User: A phenylalanine sits on a strand of the pilus assembly protein HicB, in the site this nanobody faces. What does that surface want from a binder?

The target is HicB: MNDTYVFPSVFHTEADGISIFFPDLPGCFSCADTMEQAFSRAKEALQLHLYGMEEDGETIPASSPVGKISLRAGETIAMIEAWMPPFRERMDNRATNKTVTIPRWLDTLARREKVNYSQLLQRALKSYLGVGENPSSRVHI

The starting binder is: QLQLVESGGGLVQAGGSMRLSCAASRNLGKYGMGWHRQAPGKQRELVAKIIGVYTRYADSVKGRFTISRDNTKNTVYLQMNSLKVEDTAVYYCAAWDYYDRESYWGQGTQVTVSS

Predicted complex (target, then binder):
Amino acid sequence: MNDTYVFPSVFHTEADGISIFFPDLPGCFSCADTMEQAFSRAKEALQLHLYGMEEDGETIPASSPVGKISLRAGETIAMIEAWMPPFRERMDNRATNKTVTIPRWLDTLARREKVNYSQLLQRALKSYLGVGENPSSRVHI
Amino acid sequence: QLQLVESGGGLVQAGGSMRLSCAASRNLGKYGMGWHRQAPGKQRELVAKIIGVYTRYADSVKGRFTISRDNTKNTVYLQMNSLKVEDTAVYYCAAWDYYDRESYWGQGTQVTVSS
């Protein structure tokens, strides 16, 4: 798993905006209204697509050389860099929903005491797993 | 080899609404999808397209039409609201394979808007 990826994207300009796709990454698409927005949107799409491939255990392909990419009229190549560590950290810290079943008597007591189930569950998981805030703390030189 | 089948067309009063469906024979994940229309004696024109999660519309339909897709059903939809007589046309579903540079088209469904 690499921390940095660089892939060629194709920007296809149309009357209604810019379409973006990555020749090496089928299904990695985006679009934008301006060239400046296109670069930002391409990076977001690339990061999300690569993150999904990493999560699924898929092999990330090698990027194609620019000279091997065929372009049509109105198309240009933009080399897009994805710096993955901040993106992975953001995705790993996002909230997710979990559905759990507990005995009714316990649920009744917890509701009466106005327990915050989410906070309590997170605290219990952190304690069980032996983690606090960020387990990947840097080691100083 | 991708097959597209439109449905949901018909006759509707001006100001009315209609939803077109386009069923695909395979997963749509690698395709740009769109709707085009052709009125009698006119050239075929783009109405709407969807690329990933992003949509684009012809100026004549902005605010009235909405394209969406459901990849679990391999289906693309066109919701048409506030229909006008000038929306009368045959509507075609289209798919675009950016990687093979191929396009695929359905047979079309007639939409007729009466005043």

Expert: Every structure and binding outcome here is a computational prediction, not a measurement. That phenylalanine is target Phe29. Numbering runs sequentially along each chain, without an antibody scheme.

User: Binder Gly29 grazes target Gly27 and Phe29, and binder Ile51 rests against Phe29. What consequence do G29F and I51E have for binding?

Expert: Essentially none is predicted, so the starting design remains the current lead. The new phenylalanine meets target Pro26, and Glu51 hydrogen-bonds to target Ser19, perhaps offsetting the lost hydrophobic contact.

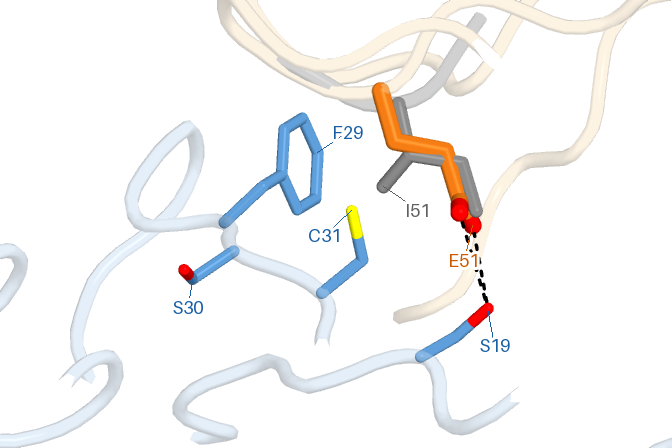
I51E, with the old side chain gray, the new one orange, and target Ser19 and Phe29 blue. Dashes in these pictures mark polar contacts in a single prediction; the text follows the consensus of the predictions, so the two can differ.

User: In CDR2, Tyr54 lies against target Ser30, Cys31 and Arg41, while binder Arg56 pairs with target Asp33 and hydrogen-bonds to the Asp16 and Ala32 backbones. Does the Y54W, R56F variant bind more tightly?

Expert: No, less tightly in the prediction, and it has no reliable placement. Phenylalanine cannot make arginine's polar bonds, a plausible but unisolated cause.

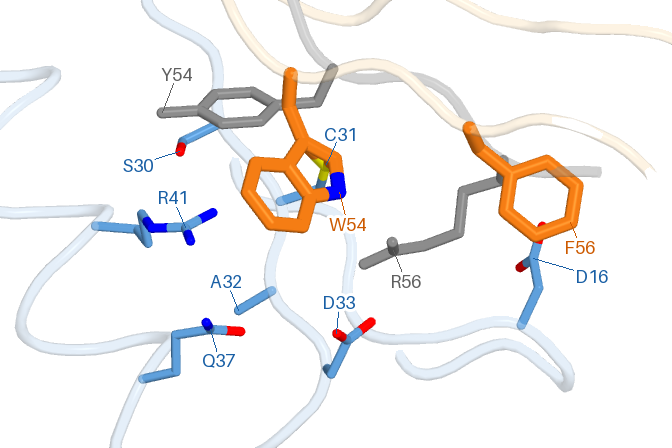
Y54W and R56F beside target Asp16, Asp33 and Arg41.

User: In CDR3, Tyr99 touches target Phe21, Pro23, Leu25, Pro26 and Phe29 and hydrogen-bonds to the backbone there. Binder Asp100 has no steady partner. Would Y99P with D100A help or hurt?

Expert: Help, by prediction, and both are carried forward. Pro99 touches only target Phe21, and binder Ala100 nothing steadily, so contacts don't explain the gain. A stiffer loop or the removed charge might.

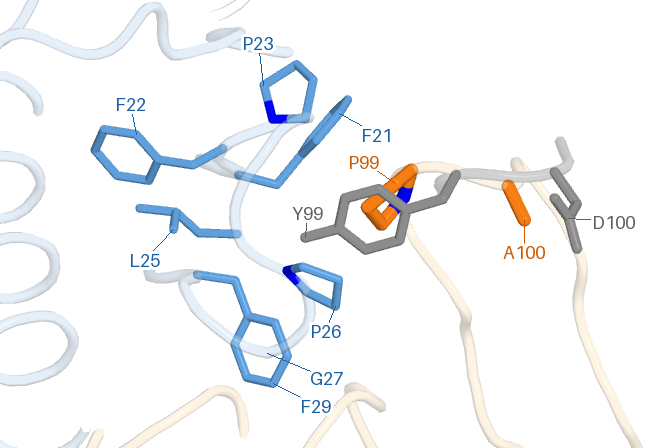
Y99P and D100A near target Phe21, Pro26 and Phe29.

User: Binder Gly52 skims target Phe29, Tyr98 contacts target Phe21, and Tyr54 now also hydrogen-bonds to target Glu44. Is binding gained or reduced with G52I, Y54W and Y98V?

Expert: Predicted binding is greatly reduced, and no convincing complex forms. Branched isoleucine may distort CDR2, and valine may fall short of target Phe21.

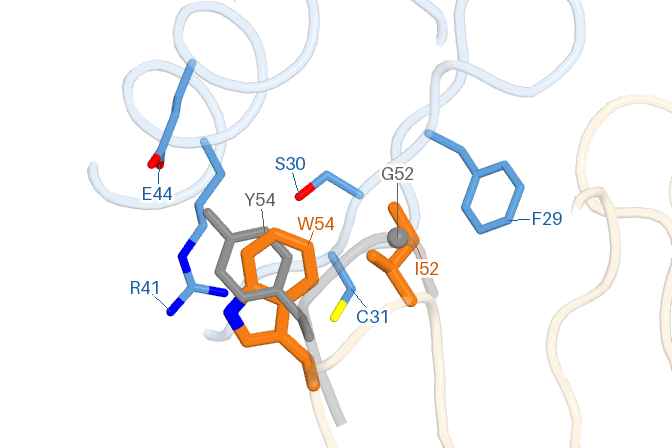
Y54W and G52I with target Phe29, Arg41 and Glu44.

User: What do G29Y and Y54W do, replacing the binder glycine near target Gly27 and the tyrosine against target Arg41?

Expert: Computed binding is about unchanged, so neither is kept. Tyr29 reaches target Pro26. Trp54 preserves the tyrosine's packing and hydrogen-bonds to target Ser30 instead of Glu44, suggesting that another aromatic ring can serve here.

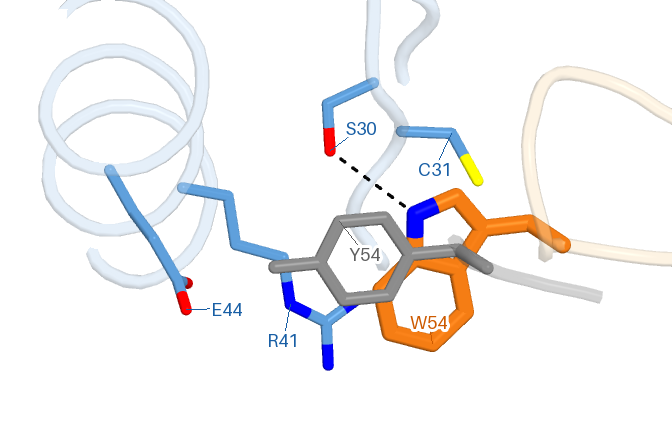
Y54W among target Ser30, Cys31, Arg41 and Glu44.

User: Y54G and Y98S remove the rings lying against target Arg41 and Phe21, respectively. Does this variant bind more tightly than the current lead?

Expert: No, it is expected to bind less tightly, and its position is uncertain. Lost aromatic surface is the likely cost, though either replacement could be responsible.

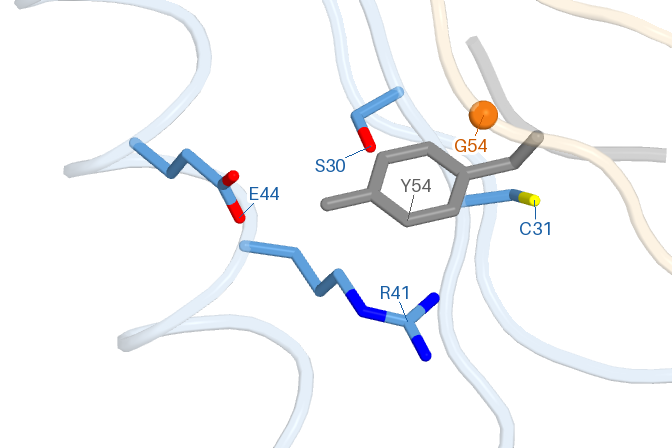
Y54G beside target Ser30, Cys31 and Arg41.

User: Would G29M with Y54W help or hurt, again replacing the glycine near target Gly27 and the tyrosine bonded to target Glu44?

Expert: Neither, really, as modelled, and the current lead stays. Met29 only brushes the target, while Trp54 covers target Cys31 and Arg41. Tryptophan again seems tolerated without adding anything.

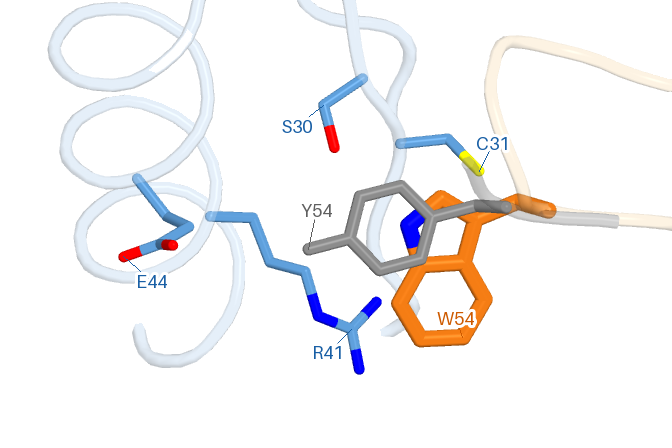
Y54W with target Cys31, Arg41 and Glu44.

User: Binder Tyr31 hardly reaches target Phe29, while Tyr54 spans target Ser30, Cys31 and Arg41. Is binding gained or reduced with Y31V and Y54D?

Expert: Reduced, the prediction says, with no dependable pose. Aspartate might pair with target Arg41, but it lacks a ring and could repel target Glu44. The valine may also contribute.

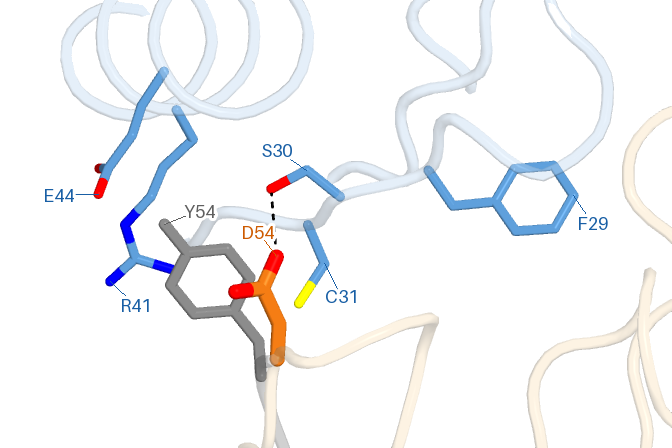
Y54D near target Ser30, Arg41 and Glu44.

User: Binder Lys49 forms salt bridges with target Glu14 and Asp16, and binder Gly52 sits lightly by target Phe29. What follows from K49L and G52I?

Expert: Predicted binding becomes much weaker, and the binder cannot be placed with confidence. Leucine gives up charge pairing, but Ile52 is also suspect, having appeared in another large drop.

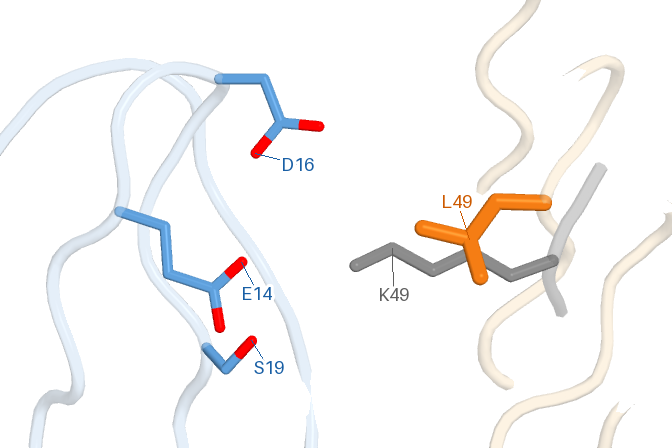
K49L beside target Glu14, Asp16 and Ser19.

User: Binder Arg56 engages target Asp16, Cys31 and Asp33, and binder Pro99 touches target Phe21. Does the R56Y, P99Y variant bind more tightly?

Expert: No, less tightly as computed, with no settled pose. Tyr99 was compatible with the starting complex, which casts suspicion on losing arginine's salt bridge, although undoing the proline may cost something too.

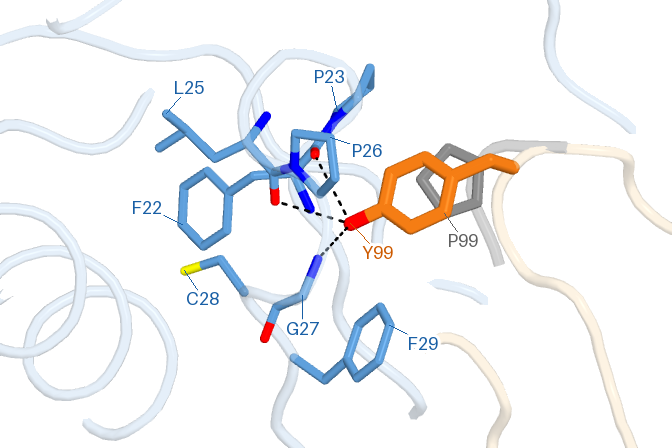
P99Y near target Pro23, Leu25 and Pro26.

User: In CDR1, Lys30 leans on target Pro26, and in CDR2, Gly52 still just grazes target Phe29. Would K30L with G52N help or hurt?

Expert: They are predicted to help greatly, and this variant becomes the current lead. Leu30 keeps the contact with target Pro26, Asn52 hydrogen-bonds to the backbone of target Phe29, and binder Tyr98 now meets that residue too. Asparagine's amide can satisfy a backbone group as isoleucine cannot, a likely benefit, though leucine may share the credit.

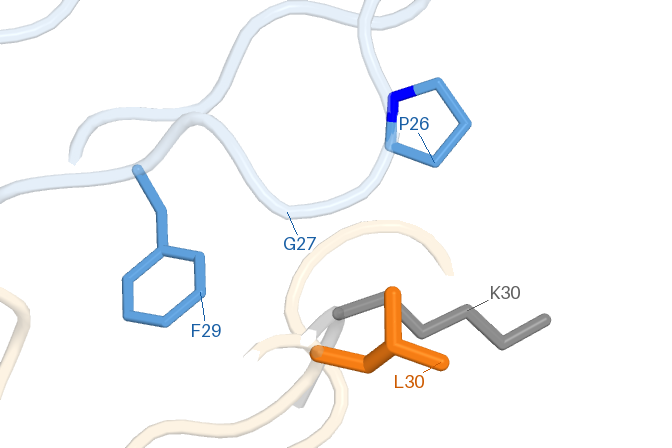
K30L with target Pro26, Gly27 and Phe29.

User: Binder Leu28 has no steady contact, Ile51 covers target Phe29, Ser30 and Cys31, and binder Tyr54 meets target Cys31 and Arg41. Is binding gained or reduced with L28I, I51A and Y54F?

Expert: Gained, by prediction, and all three are kept. Ile28 still has no partner, and Ala51 retains isoleucine's contacts. Phe54 lies against target Ser30 and the helix residues Arg41, Glu44 and Ala45. Binder Asn52 adds a backbone bond to target Gly27, though a few contacts elsewhere lapse. Smaller side chains may let CDR2 settle closer.

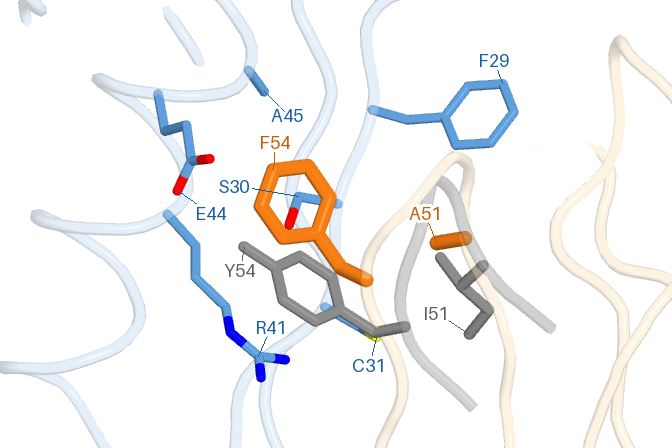
Y54F and I51A beside target Phe29, Ser30, Arg41 and Ala45.

User: Binder Ala51 sits on target Phe29, Ser30 and Cys31. What consequence does A51G alone have?

Expert: Modelled binding becomes far weaker, so alanine stays. Gly51 scarcely reaches target Phe29, binder Phe54 leaves target Ala45, and binder Thr55 and Arg56 lose hydrogen bonds. The methyl group probably fills a small space and steadies the loop.

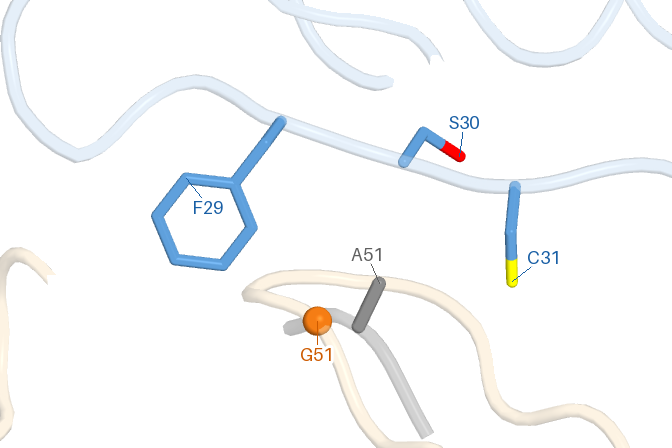
A51G against target Phe29, Ser30 and Cys31.

User: Binder Arg101 pairs with target Glu75, bonds to the Ser70 backbone, and lies against Phe21 and the like-charged Arg72. Does the R101N variant bind more tightly?

Expert: No, less tightly in the prediction. Asn101 keeps only the contact with target Arg72. Arginine's reach and salt bridge apparently outweigh the nearby repulsion.

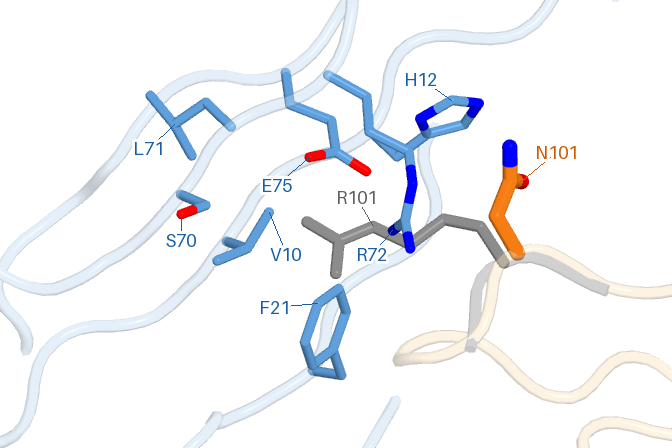
R101N among target Phe21, Ser70, Arg72 and Glu75.

User: In CDR1, Gly32 makes only glancing contact with target Phe29. Would G32A help or hurt?

Expert: Help, as computed, and it joins the current lead. Binder Ala32 presses against target Phe29, Tyr98 gains a hydrogen bond to target Ser19, and Pro99 returns to target Phe21. The added methyl probably closes a gap beside the phenylalanine.

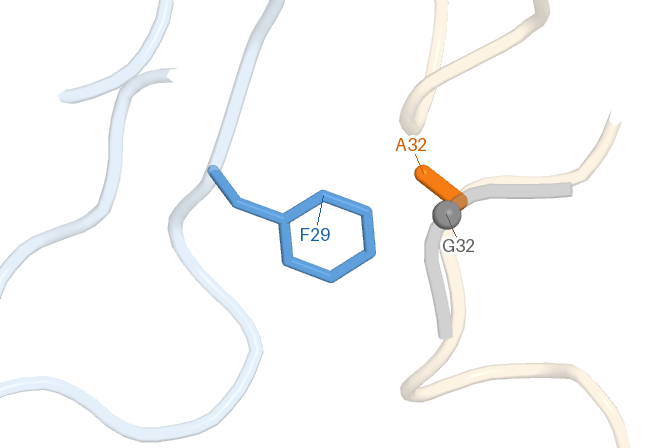
G32A beside target Phe29.

User: Which design is best overall, and what does this target want?

Expert: The best carries L28I, K30L, G32A, I51A, G52N, Y54F, Y99P and D100A. It is predicted to bind far better than the start, with a confidently modelled interface.

Its sequence is: QLQLVESGGGLVQAGGSMRLSCAASRNIGLYAMGWHRQAPGKQRELVAKIANVFTRYADSVKGRFTISRDNTKNTVYLQMNSLKVEDTAVYYCAAWDYPARESYWGQGTQVTVSS

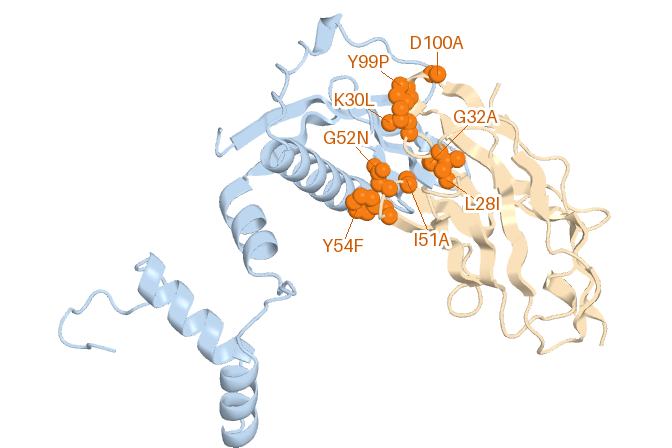
The final complex, with the target pale blue, the binder pale orange and the changed side chains as orange spheres.

The predictions favor a close fit around target Phe29, with alanines at binder positions 32 and 51 and an asparagine at 52 bonding to the target backbone. The alanines have the clearest support, since each is compared with glycine in isolation.

They also favor an aromatic ring at binder position 54 against the target helix, and binder Tyr98 and Pro99 over target Phe21. Long, positive side chains suit binder positions 56 and 101, where arginines pair with target Asp33 and Glu75.

They disfavor glycine at binder position 51 and asparagine at 101. On the less direct evidence of combined replacements, also avoid isoleucine at 52, removing the rings at 54 or 98, and giving up the charges at 49 or 56. Larger side chains at binder position 29 show no predicted benefit in the variants tried.